# Binding a methionine-rich face of a hemerythrin-like protein

A methionine stands out on this face of the target, a hemerythrin-like domain-containing protein from Muribaculaceae: the first and third helices of a 74-residue minibinder both rest against it. More methionines lie nearby, bordered by a strip of acidic side chains. Every structure and binding outcome here is a computer prediction, not a measurement.

Target sequence: MTLIRTTTSLSAVLLQEPSVIPVINRFGIRLGVSNATVGRICEIHSLDSNFVLAILNTLVNEGYFPENLLRGCGCHEVAGYLAKADNDCRRTLVPNVLAHFGRLMSTVSGESNMPMIHGMARHALASLDEAIECELTEVFPMVMQPDASRQADVYRMVARHTERMCDCWSEIADLRSMLVNLVSGEMDSNLLYAVIVAVGALENDLHKNNRLRSRILLPLLSETNPCGGAADSGQ

Starting binder: SRRRRRIADFAVMYAGQLGKTDEQLEELKEQLEELLEEFAEIEAENPGIPPDELFFRFAAKALEILFAWLEKYA

Here is the predicted structure of the unmutated complex.
Amino acid sequence: MTLIRTTTSLSAVLLQEPSVIPVINRFGIRLGVSNATVGRICEIHSLDSNFVLAILNTLVNEGYFPENLLRGCGCHEVAGYLAKADNDCRRTLVPNVLAHFGRLMSTVSGESNMPMIHGMARHALASLDEAIECELTEVFPMVMQPDASRQADVYRMVARHTERMCDCWSEIADLRSMLVNLVSGEMDSNLLYAVIVAVGALENDLHKNNRLRSRILLPLLSETNPCGGAADSGQ
Amino acid sequence: SRRRRRIADFAVMYAGQLGKTDEQLEELKEQLEELLEEFAEIEAENPGIPPDELFFRFAAKALEILFAWLEKYA
């Protein structure tokens, strides 16, 4: 897909890449966009168009990641977006995987490895929910309340948490690969496909957001050492 | 590796929910530990094998071990 610009029709983007729809919802943008451009929609919603365009382009263009632009947006904007992505994950992506998996399991018959794979899915999703809870209630509040005397502690906590989120992504990625390559037994093939798609959507979202954690949020915290928020705010 | 260990640990946890004896469960643990050692050696001796291929081969054999164990103690 060509680079999305402020003059690009949002409708054209959504028709070509429906996977963008959940992401615009995180910005408060609802369907029914008519012929409005991305730039106009950002004005209406009081959004930073540079940030919105960067997020959208990283979704639709493999290999596109504008590091300098995203770091220029700062910790508050990046963490704010990740918090919305976390809430969407807990409210939508995870329940969707569980619901599709539950329906699939009712169709499994004969000797099958699906009970073990289902248990792995539930464990991975519970671990992810715990990591998200920690991020929302402990990690992001500390990132949002700069304190130069605690900057090194905040950096270490965010670094450890970023690794935890990467492990969560790795578990989900392995689950999807096992569903594609290692399933056994008789089961409804359309429901298996639905589970694989739902797990893939979660995996991709975690991957995209983990790049923001590791390449943007964490480096920004090391750049403000030991005068915490001064460089971030003094732009 | 961490990925292979995760599969082995989960297989043991799954088996532990099935009401088998500690001795039966220990047999499964030993078989999976042997498999983990085997794959560590394969990885060390064959650095060109993609990590995803090693993971899939391990996971397939771990599932075979689990199912043979389940059948033995059915």
């Amino acid at each position: 897909m060509t680079l999305i610009r402020t003059t690009t029709s949002l409708s054209a983007v959504l028709l070509q890449e429906p996977s963008v729809i959940p992401v615009i919802n995180r910005f408060g943008i609802r369907l029914g966009v008519s012929n409005a451009t991305v730039g106009r929609i950002c004005e209406i919603h009081s959004l930073d168009s540079n940030f919105v365009l960067a997020i959208l382009n990283t979704l639709v263009n493999e290999g596109y990641f504008p590091e300098n632009l995203l770091r220029g947006c700062g910790c508050h904007e990046v963490a704010g977006y990740l918090a919305k992505a976390d809430n969407d994950c807990r409210r939508t992506l995870v329940p969707n995987v569980l619901a599709h998996f539950g329906r699939l399991m009712s169709t499994v018959s004969g000797e099958s490895n699906m009970p073990m794979i289902h248990g792995m899915a539930r464990h991975a999703l519970a671990s992810l929910d715990e990591a998200i809870e920690c991020e929302l209630t402990e990690v992001f509040p500390m990132v949002m309340q700069p304190d130069a005397s605690r900057q090194a502690d905040v950096y270490r906590m965010v670094a450890r948490h970023t690794e935890r989120m990467c492990d969560c992504w790795s578990e989900i990625a392995d689950l999807r690969s096992m569903l594609v390559n290692l399933v056994s037994g008789e089961m409804d093939s359309n429901l298996l496909y639905a589970v694989i798609v739902a797990v893939g959507a979660l995996e991709n979202d975690l991957h995209k957001n983990n790049r923001l954690r590791s390449r943007i949020l964490l480096p920004l915290l090391s750049e403000t050492n030991p005068c915490g928020g001064a460089a971030d705010s003094g732009q | 590796s961490r990925r292979r260990r995760r599969i082995a640990d989960f297989a043991v946890m799954y088996a532990g929910q099935l009401g088998k004896t500690d001795e039966q469960l220990e047999e499964l643990k030993e078989q999976l530990e042997e498999l983990l050692e085997e794959f560590a050696e394969i990885e060390a001796e064959n650095p060109g094998i993609p990590p995803d291929e090693l993971f899939f081969r391990f996971a397939a054999k771990a599932l075979e071990i689990l199912f043979a164990w389940l059948e033995k103690y059915a």

That central residue is the target's Met116. Each round edits the parent, meaning the best binder so far, and is judged against it.

## Helix 1 along the acidic strip and methionine patch

Round 1 combines p.Arg6Lys, p.Phe10Trp and p.Leu63Arg. In the parent, Arg6 lies against target Glu171 and pairs with Asp174, Phe10 covers target Met116, Gly119, Met120 and His123, and Leu63 meets target Asn113 and Met116. The predicted consequence for complex formation is a loss, and the variant has no reliable placement. Extra bulk or charge beside the methionines could be responsible, but the edits cannot be separated.

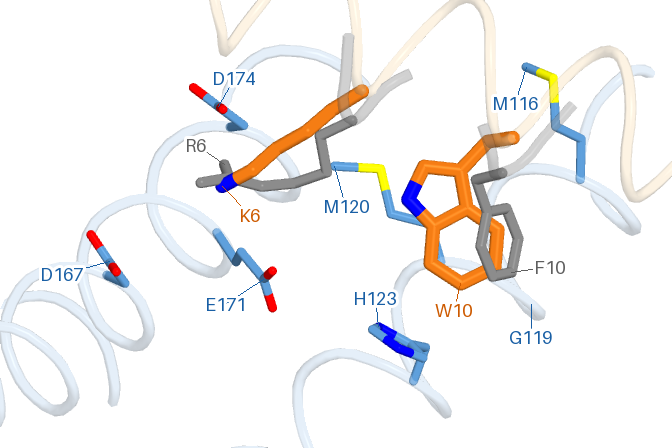
The edits p.Phe10Trp and p.Arg6Lys near target Met116, Met120, Glu171 and Asp174, with old side chains gray, new ones orange and target residues blue. The close-ups each come from a single predicted structure, whose polar contacts are dashed; the discussion ignores those that don't recur across predictions.

Round 2 tries p.Ile7Trp, where the isoleucine nestles against target Met120 and Met178. With this edit applied, binding is expected to fall sharply. No dependable pose emerges, plausibly because an indole ring is too large for the space between helix 1 and these methionines.

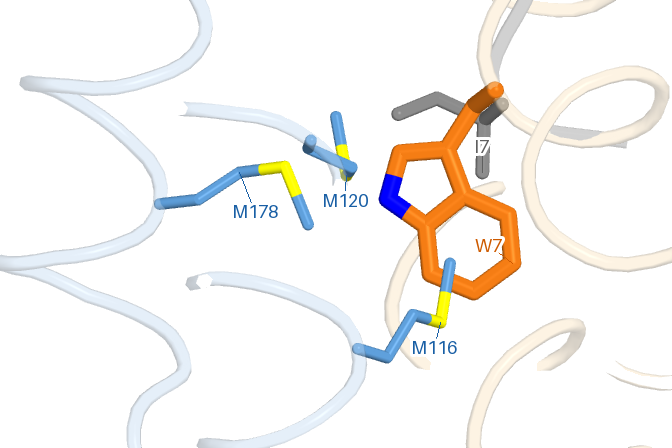
The p.Ile7Trp variant laid onto the parent's pose, beside target Met116, Met120 and Met178.

Round 3 makes p.Tyr14Arg, replacing a ring that rests on target Pro115 and Met116. The edit weakens predicted binding and leaves the binder's position uncertain. A flexible, charged side chain probably covers this nonpolar surface less well than a flat ring.

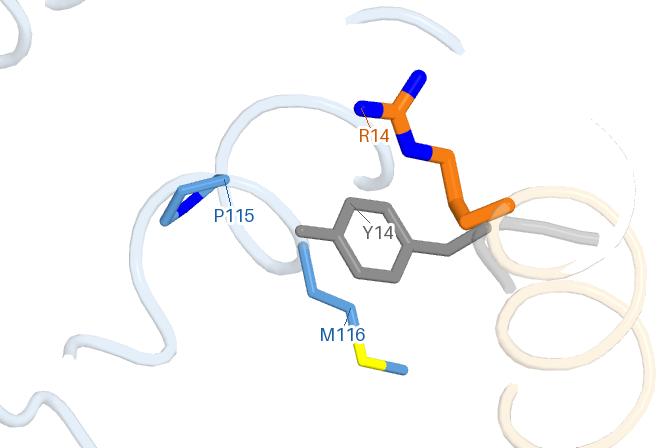
The edit p.Tyr14Arg beside target Pro115 and Met116.

Round 4 tests p.Arg6Tyr, at the arginine that contacts target Glu171 and forms a salt bridge with Asp174. For this edit, modelled binding is lower. The new contacts cannot be assigned with confidence, but tyrosine has no positive charge to offer the acidic strip, which is a likely cause.

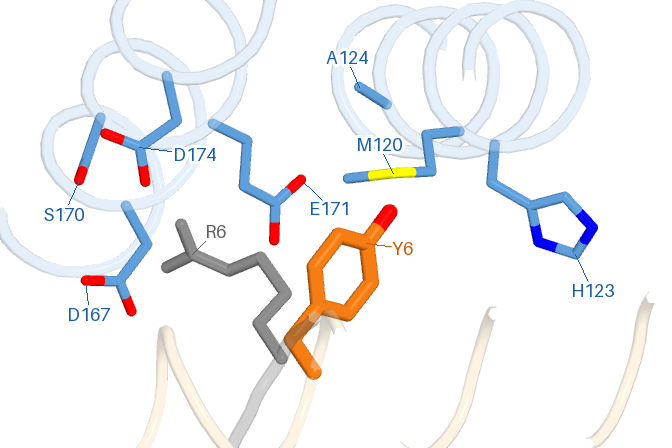
The edit p.Arg6Tyr near target Asp167, Ser170, Glu171 and Asp174.

Round 5 introduces p.Arg2Lys, where the arginine pairs with target Asp167. The computed consequence is essentially preserved binding. Lysine makes the same salt bridge, suggesting that either positive side chain serves here. The starting design remains the parent.

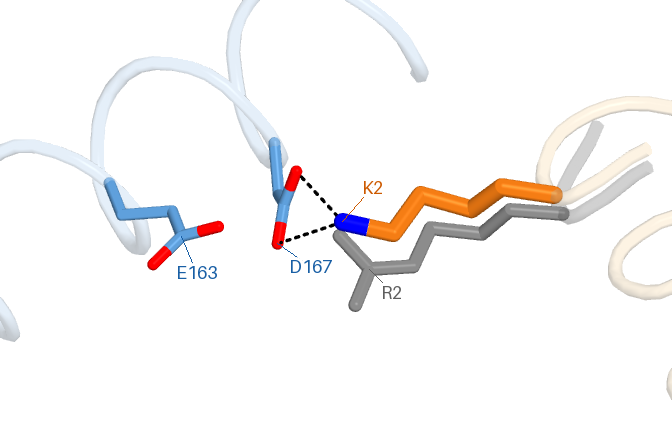
The edit p.Arg2Lys with target Glu163 and Asp167.

Round 6 makes p.Ala11Leu, at an alanine that only grazes target Met116. The predicted verdict is favorable, and the variant becomes the parent. Leu11 settles against Met116, probably filling space that a methyl group leaves open. Elsewhere, binder Arg6 gains contact with target Ser170, while binder Leu66 loses its contact with Met116.

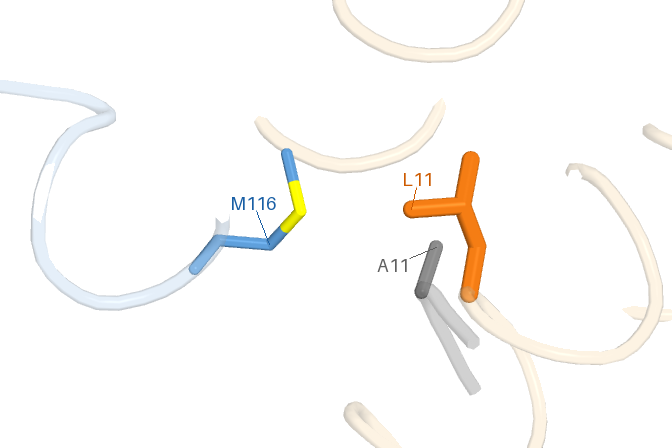
The edit p.Ala11Leu beside target Met116.

Round 7 combines p.Arg3Pro, p.Phe10His and p.Ala60Gly. Arg3 pairs with target Asp174, Phe10 spans the target surface from Met116 to His123, and Ala60 lightly brushes target Leu182. For complex formation, the prediction is a large loss, with no trustworthy pose. Proline and glycine can both destabilize helices, and the variant also gives up a charge and a nonpolar ring, so no single edit can be blamed.

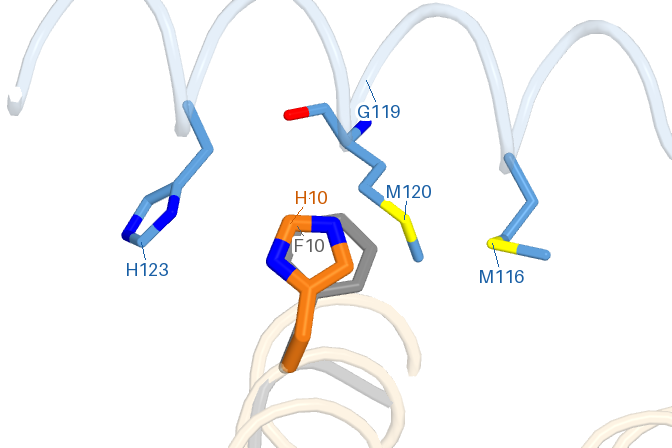
The edit p.Phe10His, laid onto the parent's pose, with target Met116, Gly119, Met120 and His123.

## The margins of helix 3

Round 8 tries p.Glu71Arg, at a glutamate with no lasting target contact. If this edit is applied, binding is expected to stay about level. Arg71 forms a salt bridge with target Glu111, and binder Arg2 adds one with target Glu163. Such peripheral pairs may earn little because water competes for the charges. The edit is not kept.

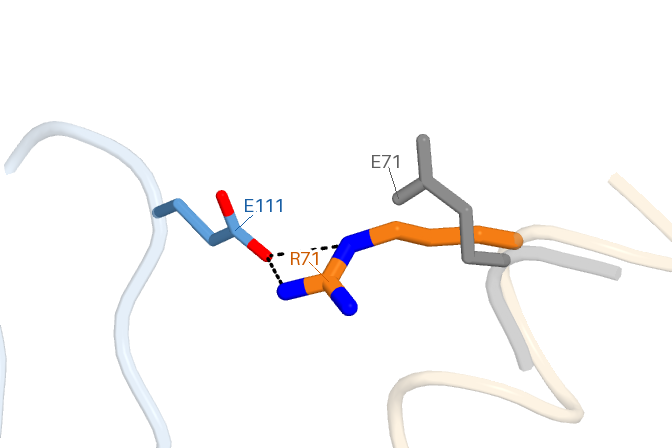
The edit p.Glu71Arg with target Glu111.

Round 9 makes p.Ala62Leu, at another residue that does not steadily engage the target. The edit greatly weakens predicted binding. Leu62 makes no lasting target contact either, but binder Leu11 loses its packing against target Met116. The contacts alone do not explain so large a drop; the larger side chain may disturb how the binder's own helices fit together.

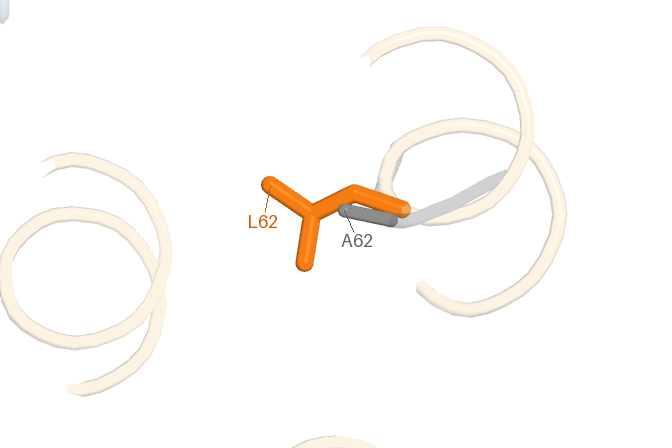
The edit p.Ala62Leu, with no target residue close enough to be drawn.

## The surface around target Met178

Round 10 applies p.Ile7Trp to the parent that now carries Leu11, where Ile7 still touches target Met120 and Met178. For this edit, computed binding is again far lower, and the binder cannot be placed reliably. The repeat supports the idea of a size limit at position 7.

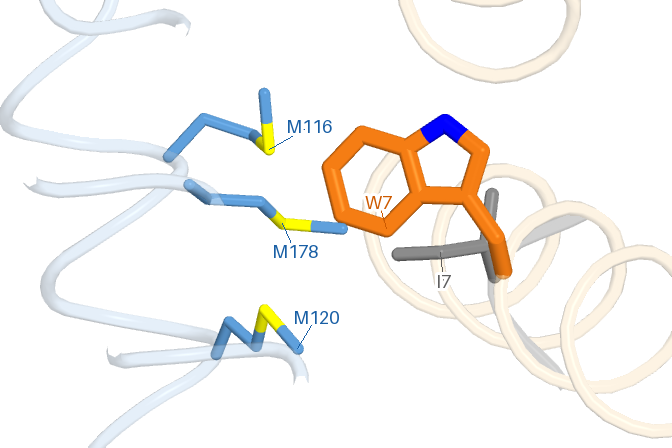
The edit p.Ile7Trp among target Met116, Met120 and Met178.

Round 11 tests p.Phe56Ile, replacing a ring that leans on target Ser177. The predicted consequence is greatly strengthened binding, and the edit is carried forward. Ile56 keeps Ser177 and also reaches target Met178, Asn181 and Leu182, while binder Phe55 gains packing against Met178 relative to the parent. The compact, branched side chain seems to fit between turns of the target helix better than the ring does.

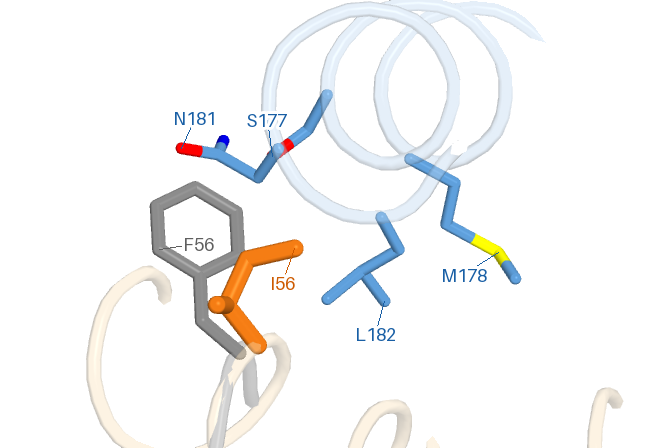
The edit p.Phe56Ile with target Ser177, Met178, Asn181 and Leu182.

Round 12 makes p.Ile56Asp, at the isoleucine now seated among target Ser177, Met178, Asn181 and Leu182. The modelled verdict is strongly unfavorable. Asp56 offers only a hydrogen bond to Ser177, and binder Phe55 loses Met178. That bond probably cannot repay the lost packing and the cost of drawing a carboxylate out of water.

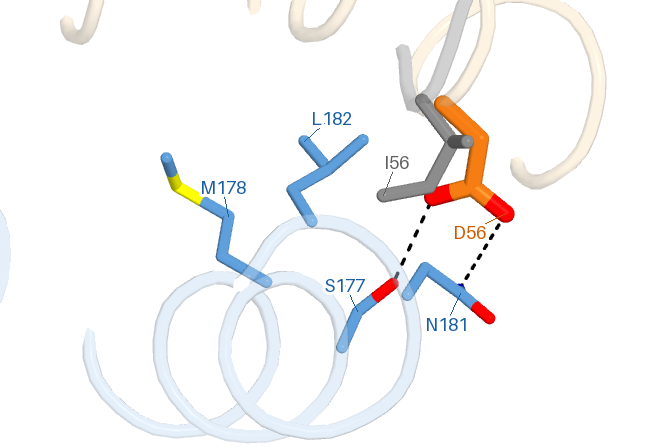
The edit p.Ile56Asp with target Ser177, Met178, Asn181 and Leu182.

Round 13 combines p.Arg2Lys, p.Ile7Leu and p.Leu63Ile. In the parent, Arg2 pairs with target Asp167, Ile7 touches target Met120 and Met178, and Leu63 touches target Met116 and Leu182. The predicted effect on complex formation is a gain, and all three edits pass into the parent. Lys2 bridges to target Glu163 as well as Asp167, while Leu7 and Ile63 keep their predecessors' partners. Since p.Arg2Lys alone is neutral in an earlier parent, a finer nonpolar fit may contribute, though no edit is isolated here.

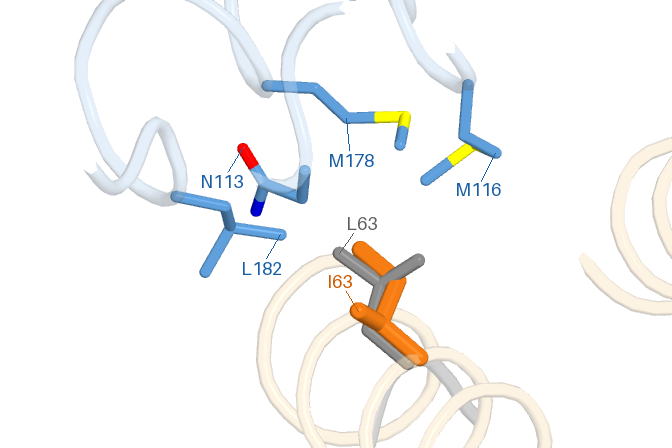
The edit p.Leu63Ile near target Asn113, Met116, Met178 and Leu182.

Round 14 tries p.Ile56Tyr, where the isoleucine contacts target Ser177, Met178, Asn181 and Leu182. With this edit applied, binding is expected to go down. Tyr56 retains only Asn181 and Leu182, and binder Phe55 again loses Met178. Like phenylalanine, tyrosine appears too bulky or too flat to seat closely here.

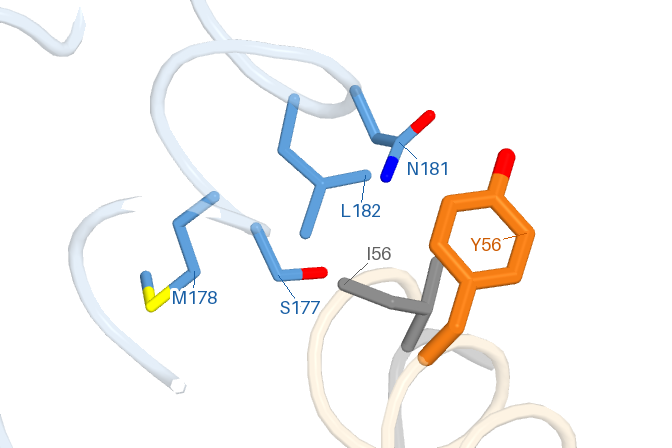
The edit p.Ile56Tyr with target Ser177, Met178, Asn181 and Leu182.

## The middle of helix 1 and its neighbors

Round 15 makes p.Arg6Leu. The arginine lies along target Ser170 and Glu171, with a hydrogen bond to the serine and a salt bridge to target Asp174. The edit weakens computed binding. Leu6 scarcely reaches Glu171, and new packing of binder Lys2 on target Asp167 and binder Phe67 on target Met116 does not compensate. As with tyrosine, the missing charge is a likely reason.

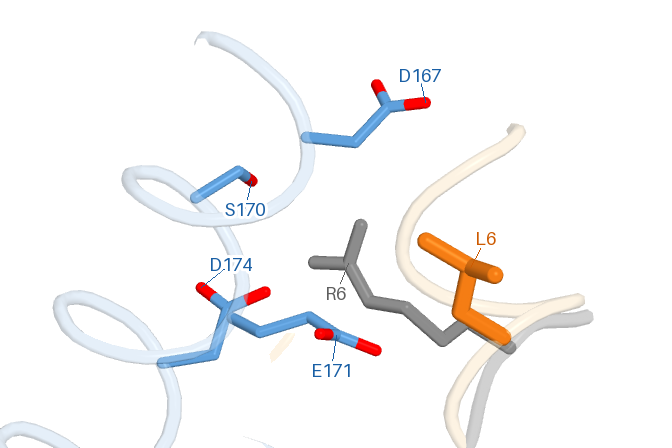
The edit p.Arg6Leu near target Asp167, Ser170, Glu171 and Asp174.

Round 16 combines p.Leu11Val, p.Ala44Glu and p.Ile63Phe. Leu11 rests on target Met116, Ala44 in helix 2 has no regular target partner, and Ile63 meets target Met116 and Leu182. For this set, predicted binding is lower. Val11 only skims Met116, Glu44 stays unengaged, and Phe63 adds target Met120 and Met178 to its contacts. Binder Leu66 regains Met116, but binder Leu7 loses Met178 and binder Phe10 loses Met116. The new ring may crowd out helix 1, although the shorter valine could matter as much.

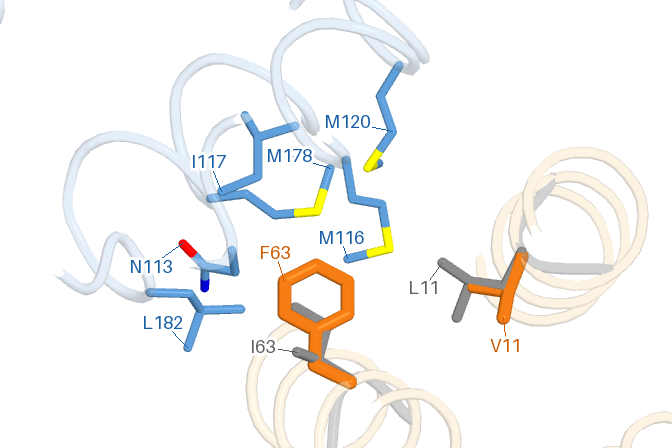
The edits p.Ile63Phe and p.Leu11Val around target Met116, Met120, Met178 and Leu182.

Round 17 brings together p.Arg3Tyr, p.Phe10Tyr and p.Ala59Leu. Arg3 lies against target Asp174 in a salt bridge, Phe10 covers target Met116, Gly119, Met120 and His123, and Ala59 just reaches target Leu182. The modelled consequence is greatly weakened binding, with no well-defined complex. A lost charge pair, a buried hydroxyl or crowding at position 59 could each contribute.

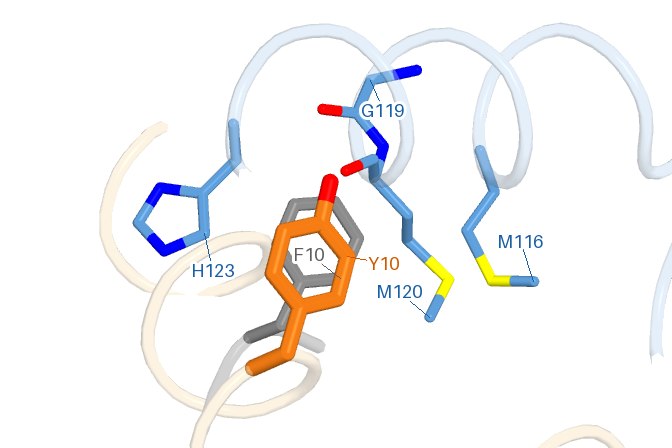
The edit p.Phe10Tyr with target Met116, Gly119, Met120 and His123.

Round 18 tests p.Met13Gln, where the methionine lies against target His123. The predicted verdict is neutral, and the parent is retained. Gln13 makes only glancing contact with His123, suggesting that this packing adds little.

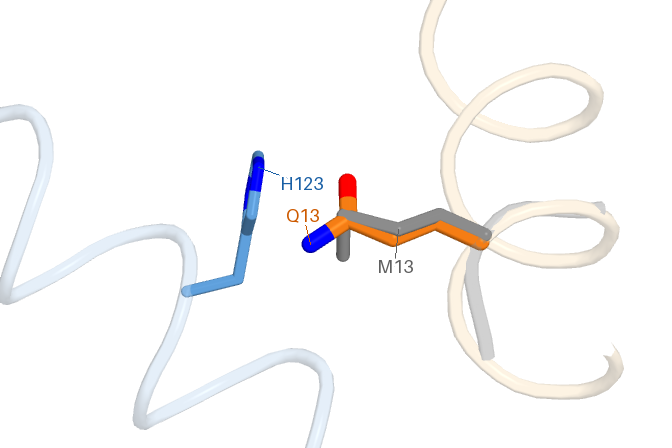
The edit p.Met13Gln beside target His123.

## The whole interface

The best design is the one from round 13, carrying p.Arg2Lys, p.Ile7Leu, p.Ala11Leu, p.Phe56Ile and p.Leu63Ile. Its predicted binding is far better than that of the start, and its interface is modelled with confidence.

Final binder: SKRRRRLADFLVMYAGQLGKTDEQLEELKEQLEELLEEFAEIEAENPGIPPDELFIRFAAKAIEILFAWLEKYA

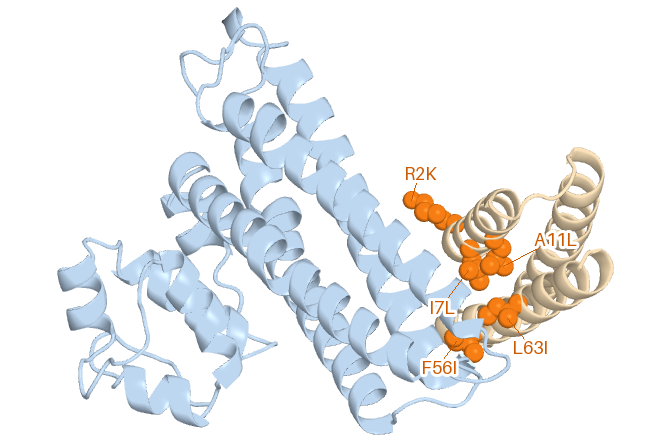
The final complex, with the target pale blue, the binder pale orange and side chains that differ from the start as orange spheres.

The predictions favor medium-sized aliphatic side chains over the target's methionine patch. The clearest cases are binder Ile56, against target Ser177, Met178, Asn181 and Leu182, and binder Leu11, against target Met116. Leucine or isoleucine suits binder positions 7 and 63, and tyrosine fares better than arginine at 14. Binder Phe10 and Phe55 add aromatic cover, though the former is only edited alongside other residues and the latter is untested.

Along the acidic strip, the predictions favor positive charge: arginine at binder position 6 for target Asp174, and lysine or arginine at position 2 for target Asp167. Binder Arg3 also pairs with Asp174, but its own contribution is not isolated.

They disfavor tryptophan at binder position 7, aspartate or an aromatic ring at 56, uncharged replacements at 6, and leucine in place of Ala62. Extra salt bridges at the rim bring no evident predicted benefit on their own, so a close fit over the methionines looks like the better priority.